A flat, acid-rich surface poses an awkward problem for a binder. The patch considered here, on an anti-sigma-factor antagonist from Kosmotoga, combines a greasy area with a scatter of aspartates, several of them crowded into the chain's tail end. A binder has to bury hydrophobic side chains against the first and answer the negative charge of the second, all without bringing too much acid of its own. The binder is a nanobody, a single antibody domain that reaches its target mainly through three loops, CDR1, CDR2 and CDR3. Everything below, structures and outcomes alike, was computed by a prediction model rather than measured, and real binding may differ.

Target sequence: MFSFKVVDEKFAIISVEERSRITGKIPAEFKKWFESKKLDTYKAVILDGRNIEFVDSMGIASFISLYKILSQKNIPFAVCGLNSEVRNLFKLLKLDKIFVMDCNSPEDFIKNLGDDSHD

Starting nanobody: DVQLVESGGGLVQPGGSLRLSCAASGRPIRYRNVGWFRQAPGKAREFVVAIDYLGNTNDAVSLEGRFTISRDNAKNTVYLQINSLRPEDTAVYYCASRSLFSNTPITDQGSVRYWGQGTLVTVSS

Predicted starting complex, target first:
């Protein structure tokens, strides 16, 4: 269901492998899954949301839980590729004030983020 | 590197308005913390207003909301709108940016990675 890969040894991209509604047992499974991955050691964490068709309140709570873990270490969190319906729901809930959600893809976010770790 | 170039400074009358620009080059500013600082003659550089990587803004309370920051990602430019100008707003205004990977607001100069050269604003009758 969920997978991740690392880009440039610093960016973790979380993928939803098939079209999914983030409801029922999936939010709890997602939370257990990302807690096992030490995602708070990366420079940024990006969720590729192109396969997300719907998110319920428990799904939103799981995304907020991930944000909270990352924010403790000042790690940016982005959810890219959301369809307009999910994105508009997230804006109504003010989630655009706590994580990036205006990116079309993880690659778009990484490109605009840049890398000045060598500075 | 990020390079920042301020413009738009000049002589204005009290009660007037001015818009300063900060053109960025080298890297996009879309997901960066960017802020404005100012330094009046004989005084320390002080924080004015900032915009974080999500677009949230914060300003120095003593400035009474007269200073507004905005960002145009297509032009890679940050703006400072200054309204109801007063003689005490006379200063060199600096655009500032920090390194990536921080949710911490850019509210003091110790957190700044990149500075512009500044643009002078003079408020006199």
């Amino acid at each position: 269901m969920f997978s991740f890969k690392v880009v440039d040894e610093k960016f973790a991209i979380i993928s939803v492998e098939e079209r999914s509604r983030i409801t029922g047992k999936i939010p709890a499974e997602f939370k257990k899954w990302f807690e096992s991955k030490k995602l708070d050691t990366y420079k940024a964490v990006i969720l590729d949301g192109r396969n997300i068709e719907f998110v319920d309140s428990m799904g939103i709570a799981s995304f907020i839980s991930l944000y909270k873990i990352l924010s403790q270490k000042n790690i940016p969190f982005a959810v890219c590729g959301l369809n307009s319906e999910v994105r508009n729901l997230f804006k109504l809930l003010k989630l655009d004030k706590i994580f990036v959600m205006d990116c079309n893809s993880p690659e778009d976010f990484i490109k605009n983020l840049g890398d000045d770790s060598h500075d | 590197d990020v390079q920042l170039v301020e413009s738009g400074g000049g002589l204005v009358q009290p009660g007037g308005s001015l818009r300063l620009s900060c053109a960025a080059s080298g890297r996009p500013i879309r997901y960066r913390n960017v802020g404005w600082f100012r330094q009046a003659p004989g005084k320390a550089r002080e924080f004015v207003v900032a915009i974080d990587y999500l677009g949230n803004t914060n300003d120095a309370v003593s400035l009474e909301g007269r200073f507004t920051i905005s960002r145009d990602n297509a032009k890679n430019t940050v703006y400072l709108q200054i309204n109801s100008l007063r003689p005490e707003d006379t200063a060199v205004y600096y655009c500032a940016s920090r390194s990536l990977f921080s949710n911490t607001p850019i509210t003091d100069q110790g957190s700044v990675r990149y500075w512009g050269q500044g643009t002078l604003v003079t408020v006199s009758s």

Residues are numbered sequentially along each chain. In the starting model, the nanobody's Tyr31 and Leu54 covered the target's greasy area around Val100, while its arginines at 27, 30, 32 and 113 faced target aspartates. Asn56 held the target's Lys97, and Leu100 and Phe101 in CDR3 lay against the tail and the neighboring Pro76. Each variant below changed the best design so far, called the template.

### Y31R

The first replacement fell in CDR1. The binder's Tyr31 lay against the target's Val100, Phe109 and Asn112, and also hydrogen-bonded to Asp102. Arginine would trade its aromatic ring for a long, positively charged chain.

Introduce Y31R and what you got was a steep predicted decline in binding, so the template stayed as it was. The model did not settle on a reliable position for Arg31, so its contacts can't be read. Losing the aromatic ring from a partly greasy pocket is a likely reason.

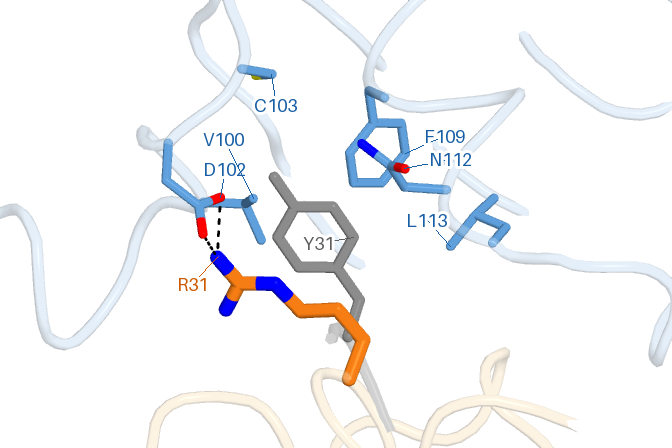
Y31R, with the old side chain in gray, the new one in orange and the target's Val100, Asp102, Cys103, Phe109, Asn112 and Leu113 in blue. The close-ups each come from a single predicted structure, whose polar contacts are dashed; the text goes by what most predictions agree on, which may be fewer bonds.

### S102R

Ser102 sits in CDR3, and in the template it only grazed the target's Asn74. The replacement swapped this small polar residue for a long, positively charged one.

Once S102R was introduced, the interaction between binder and target was predicted to strengthen, and the variant became the new template. Arg102 now lay against the target's Asp119. Nearby, the binder's Leu100 gained contact with Pro76, and its Asp1 no longer crowded Asp119 with like charge, although Arg27 lost its salt bridge to Asp116. A positive charge beside an acidic tail probably helped.

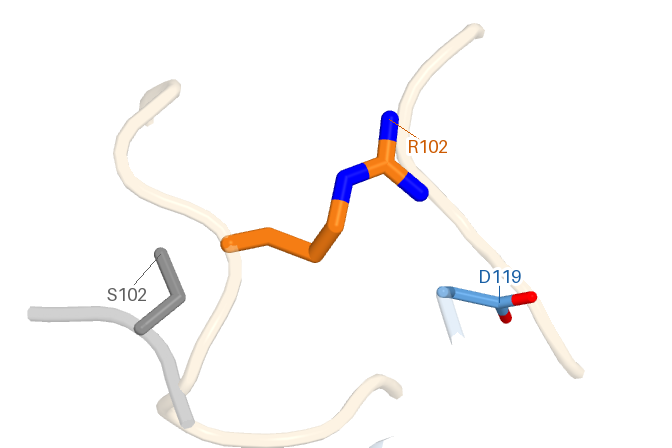
S102R beside the target's Asp119.

### N56P

In CDR2, the side chain of Asn56 hydrogen-bonded to the backbone of the target's Lys97. Proline would put a compact, nonpolar ring there.

Carrying N56P, the binder was, in relation to the template, predicted to be impaired in binding, and the change was dropped. Pro56 made no lasting contact with the target. The binder's Leu54 also lost Val100, and Asn103 lost Asn74. The simplest reading is that proline's side chain cannot form the hydrogen bond that asparagine's did.

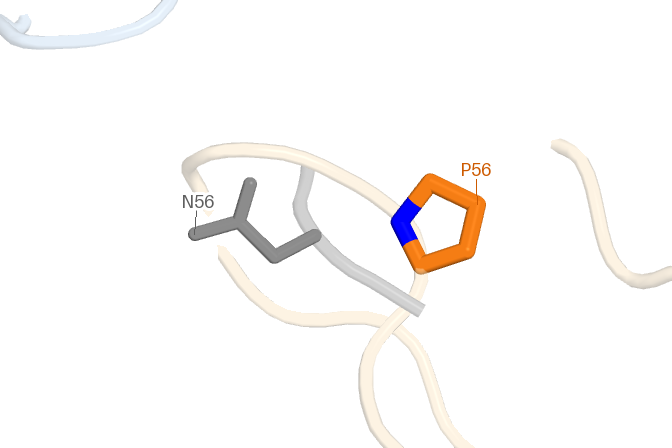
N56P, where no target residue lies close enough to be drawn.

### Y31R on the new template

The same CDR1 replacement was then tried on the template carrying Arg102. Tyr31 still touched Val100, Phe109 and Asn112 and still hydrogen-bonded to Asp102.

Now, when it came to Y31R in this setting, predicted binding to the target got much worse, and the template was kept. Once more, Arg31 had no dependable modelled position. The added arginine in CDR3 did not change the picture, which fits the idea that this spot needs an aromatic ring more than extra positive charge.

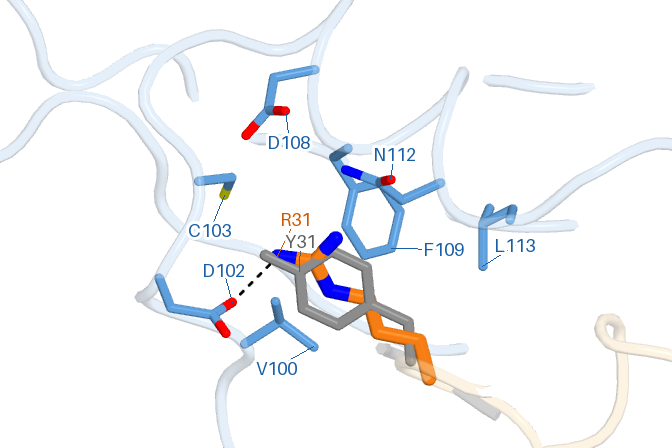
Y31R on the template with Arg102, with the target's Val100, Asp102, Cys103, Asp108, Phe109, Asn112 and Leu113.

### Y31E

Next, Tyr31 was swapped for glutamate, which is negatively charged. The tyrosine's surroundings were unchanged: Val100, Phe109 and Asn112 alongside it, and Asp102 as its hydrogen-bond partner.

After Y31E, the binder was expected to show a large loss in affinity relative to the template, which carried on unchanged. Here too the new side chain could not be placed with confidence. Glutamate gives up the ring and would also bring negative charge toward Asp102, so repulsion may have added to the loss.

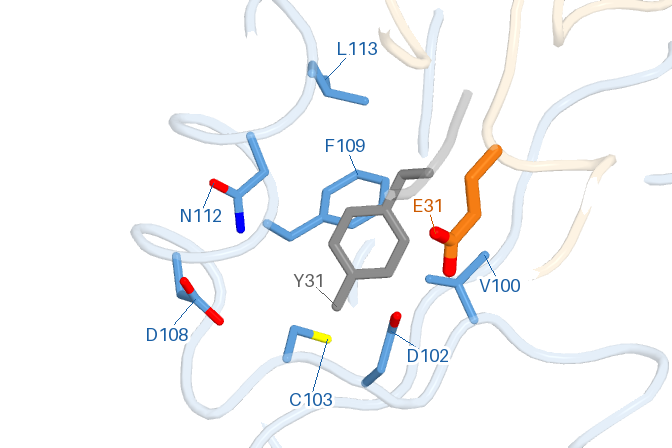
Y31E, with the target's Val100, Asp102, Cys103, Asp108, Phe109, Asn112 and Leu113.

### D52N/R113N

This variant made two replacements. Asp52, in CDR2, had no steady contact with the target. Arg113, in CDR3, lay against the target's Asp116 and Asp119 and formed a salt bridge with Asp119. Both became asparagine, removing one negative and one positive charge.

Variant D52N/R113N was annotated as affinity-enhancing, by prediction, and it became the new template. Asn52 still had no steady contact, and Asn113 made only light contact with Asp116, His118 and Asp119. These contacts don't explain the gain, since a salt bridge was given up. Dropping an acidic residue near an acidic target might have helped, but the pair was never separated.

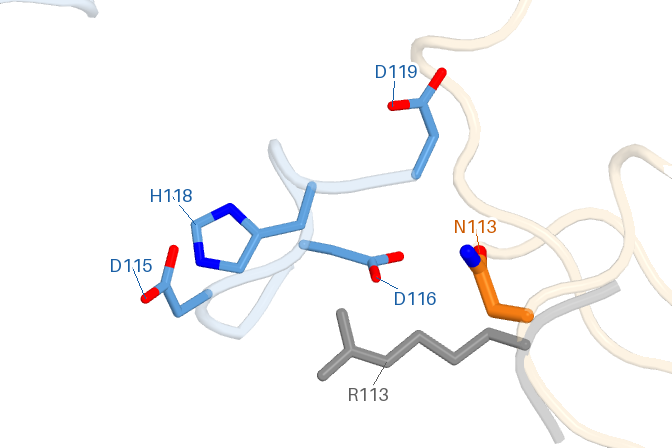
R113N, with the target's Asp115, Asp116, His118 and Asp119.

### R30K

Arg30, in CDR1, hydrogen-bonded to the backbone of the target's Asp102 and formed salt bridges with Asp102 and Asp108. Lysine keeps the positive charge on a different end group.

Introduce R30K and what you got was no real predicted shift in binding, so the template was retained. Lys30 touched Asp102 and Asn112 only lightly, and the arginine's specific bonds were gone. The retained positive charge may have been enough to make up for them.

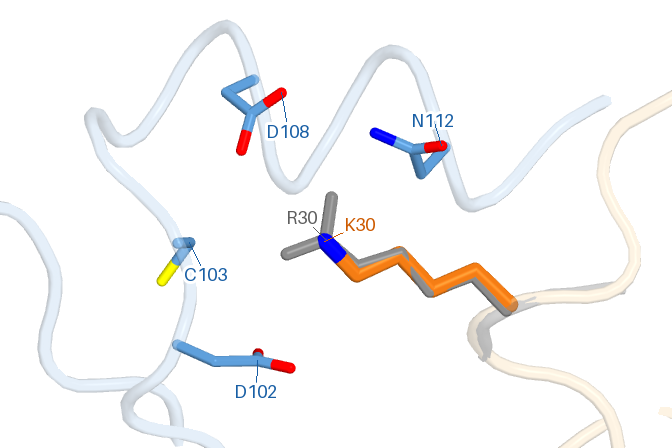
R30K, with the target's Asp102, Cys103, Asp108 and Asn112.

### P28L/N56Y

Two loops changed here. Pro28, in CDR1, lay against the target's Asn112 and became leucine. Asn56, in CDR2, with its hydrogen bond to the backbone of Lys97, became tyrosine.

Once P28L/N56Y was introduced, the interaction between this binder and the target was predicted to weaken greatly, and neither change was kept. Locally, little seemed wrong: Leu28 still met Asn112, and Tyr56 kept the hydrogen bond while also lying against Lys97. The losses were next door, where Arg30 and Tyr31 lost their hydrogen bonds to Asp102 and Leu54 lost Val100. Added bulk may have disturbed these neighbors, but which replacement was responsible can't be told.

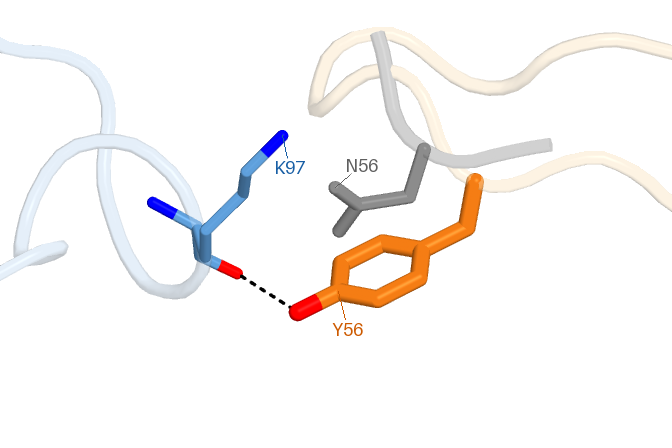
N56Y, with the target's Lys97.

### R27N

Arg27, in CDR1, hydrogen-bonded to the backbone of the target's Asp115 and formed a salt bridge with Asp116. Asparagine is shorter and uncharged, but still polar.

Carrying R27N, the binder was, in relation to the template, predicted to be improved in binding, and it became the new template. Asn27 kept the hydrogen bond to the backbone of Asp115 and lay against Gly114 and Asp115, while the salt bridge disappeared. A smaller polar side chain probably fitted this stretch more closely.

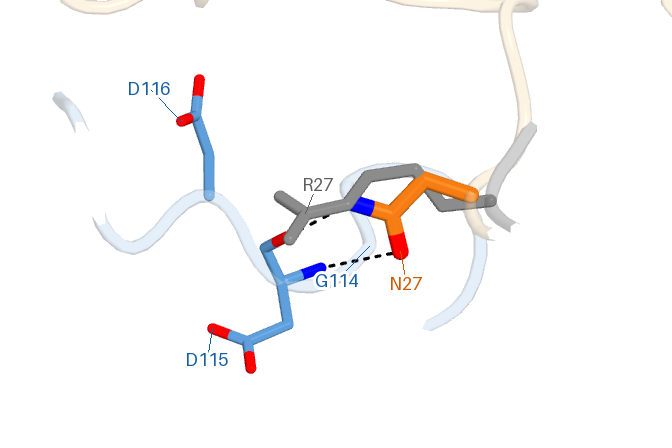
R27N, with the target's Gly114, Asp115 and Asp116.

### S99H

Ser99, in CDR3, lay against the target's Asp119. Histidine would put a much larger ring in its place.

Now, when it came to S99H, predicted binding to the target got worse, and the template held. His99 made only slight contact with Asp119. Some contacts appeared elsewhere, including a hydrogen bond from Asn103 to the backbone of Asn74, but Arg30 lost its salt bridge to Asp108, and Leu100 and Phe101 both lost Pro76. The larger side chain was probably a poor fit here.

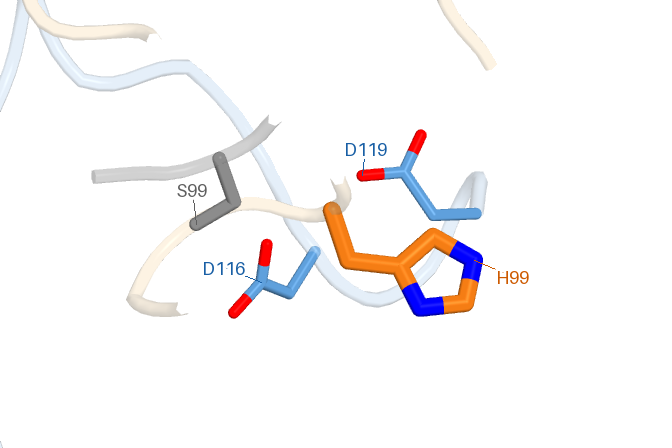
S99H, with the target's Asp116 and Asp119.

### Y31R with Asn27 in place

Y31R was tested once more, now beside Asn27. In this template Tyr31 lay against Val100, Asp102, Phe109 and Asn112, and hydrogen-bonded to Asp102.

After Y31R, the binder was expected to show a large loss in affinity relative to the template, and the tyrosine was kept. This time the new residue could be placed: Arg31 formed a salt bridge with Asp102 and lay against Phe109, Asn112 and Leu113. It no longer met Val100, however, and Asn27, Pro28 and Arg30 each lost a contact nearby. The salt bridge apparently did not make up for the missing ring.

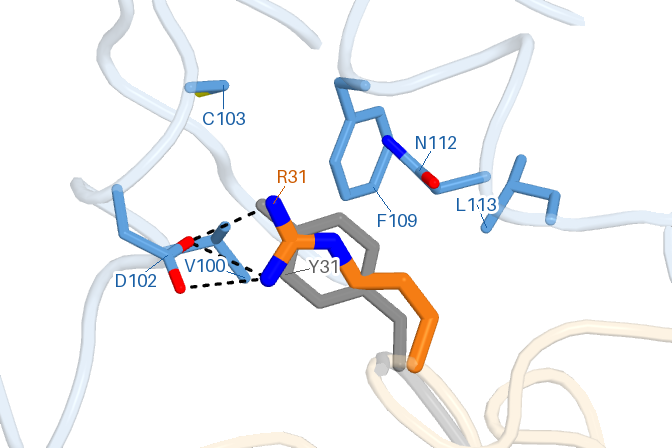
Y31R beside Asn27, with the target's Val100, Asp102, Cys103, Phe109, Asn112 and Leu113.

### N103A

Asn103, in CDR3, lay against the target's Asn74 without hydrogen-bonding to it. Alanine is smaller and nonpolar.

Variant N103A was annotated as affinity-enhancing, again by prediction, and became the new template. Ala103 still rested against Asn74. Around it, Phe101 gained contact with Asp116, Tyr114 met Asp119, and Arg102 hydrogen-bonded to the backbone of Asp119. Trimming a polar group that had no partner may have let the loop settle better.

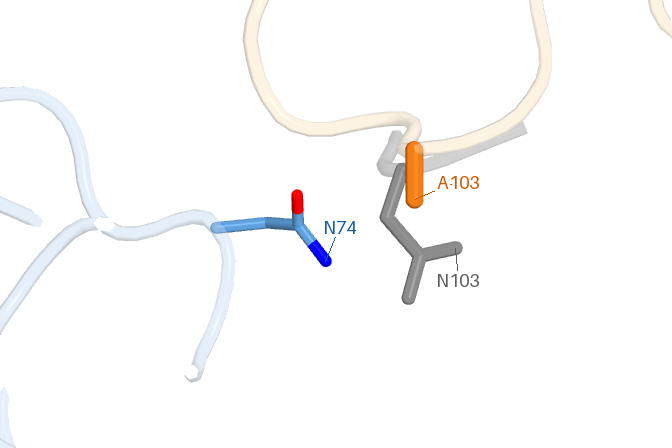
N103A, with the target's Asn74.

### N27T/R30F

Both replacements were in CDR1. Asn27 lay against Gly114 and Asp115 and hydrogen-bonded to the backbone of Asp115; it became threonine. Arg30 hydrogen-bonded to the backbone of Asp102, formed a salt bridge with Asp102 and lay against Asn112; it became phenylalanine.

Introduce N27T/R30F and what you got was a sharp predicted decline in binding, so the template was left alone. Neither new side chain had a trustworthy position. Losing positive charge near Asp102 is a plausible cause, but the threonine may have contributed as well.

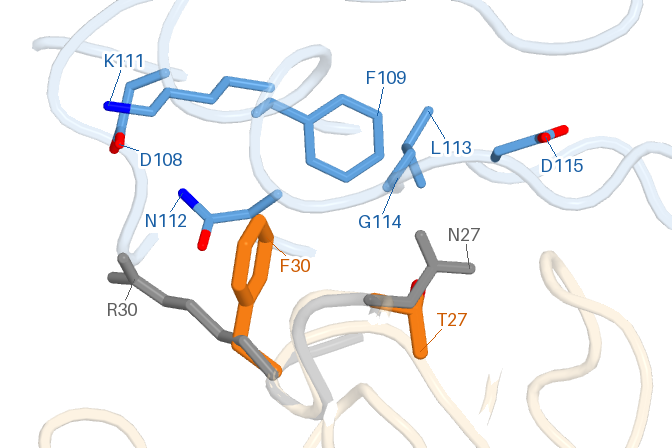
R30F and N27T, with the target's Asp108, Phe109, Lys111, Asn112, Leu113, Gly114 and Asp115.

### S99A

Ser99 lay against the target's Asp119, and its backbone hydrogen-bonded to that residue. Alanine removes only the hydroxyl group.

Once S99A was introduced, the interaction between this binder and the target was predicted to weaken greatly, and the serine stayed. Ala99 met His118 instead, and the backbone bond to Asp119 was gone. Arg32 lost its salt bridge to Asp119, while Asp1 moved into contact with the tail, close to the like charge of Asp116. The tail contacts were clearly rearranged, but why so small a replacement would do this is not explained by them.

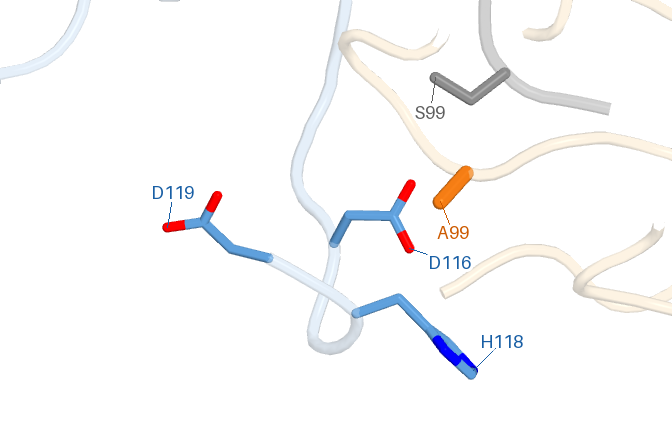
S99A, with the target's Asp116, His118 and Asp119.

### Y114W

Tyr114, near the end of CDR3, lay against the target's Asp119. Tryptophan is also aromatic, but larger.

Carrying Y114W, the binder was, in relation to the template, predicted to be severely impaired in binding, and the tyrosine was kept. Trp114 lay against Asp116 and His118 instead. Asp119 lost its salt bridge with Arg32 and its contacts with Ser99, although Asp1 gained hydrogen bonds to Asp115 and Ser117. The extra bulk probably displaced the tail.

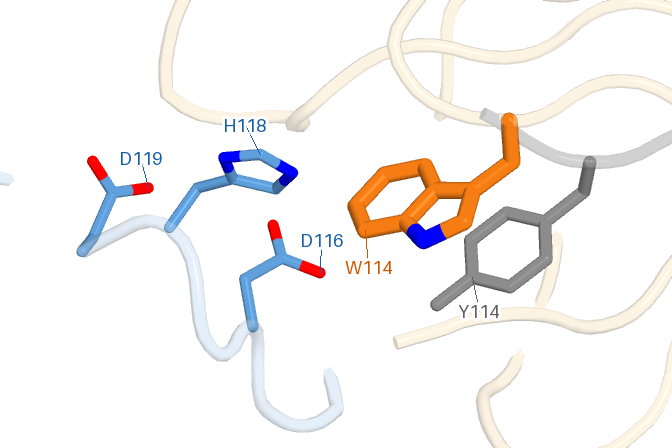
Y114W, with the target's Asp116, His118 and Asp119.

### The final design

The best design was therefore the template that came out of N103A. It carries R27N, D52N, S102R, N103A and R113N, and is predicted to bind far better than the starting nanobody.

Final nanobody: DVQLVESGGGLVQPGGSLRLSCAASGNPIRYRNVGWFRQAPGKAREFVVAINYLGNTNDAVSLEGRFTISRDNAKNTVYLQINSLRPEDTAVYYCASRSLFRATPITDQGSVNYWGQGTLVTVSS

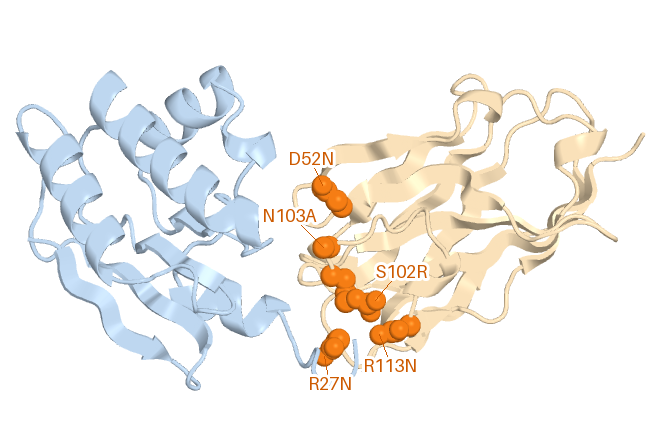
The whole final complex, with the target in pale blue, the binder in pale orange and the side chains that differ from the start shown as orange spheres.

### What this target wants from a binder

The predictions favor an aromatic anchor at binder position 31, set among the target's Val100, Asp102, Phe109 and Asn112. Tyrosine suits that mixed pocket, while arginine and glutamate both fared far worse, even when arginine reached Asp102. At position 30, positive charge near Asp102 looks useful: lysine matched arginine, and phenylalanine fell far behind, though only alongside N27T.

More positive charge is not always better. Arginine at 102, beside Asp119, was favored, yet at 27 a compact asparagine that bonds to the backbone of Asp115 was preferred to arginine. Asparagines at 52 and 113 helped as a pair, with their separate shares unknown.

Position 56 calls for a side chain that can hydrogen-bond to the backbone of Lys97. Asparagine does so, proline can't, and tyrosine did but came with P28L in a much weaker variant. Around the tail, small differences matter: keep serine at 99, where both histidine and alanine lost ground, and tyrosine at 114 rather than tryptophan. At 103, small alanine against Asn74 is favored over asparagine. Leu54, Leu100 and Phe101 supply the greasy contacts in the final model, but they were never varied, so their importance is inferred from the modelled contacts alone.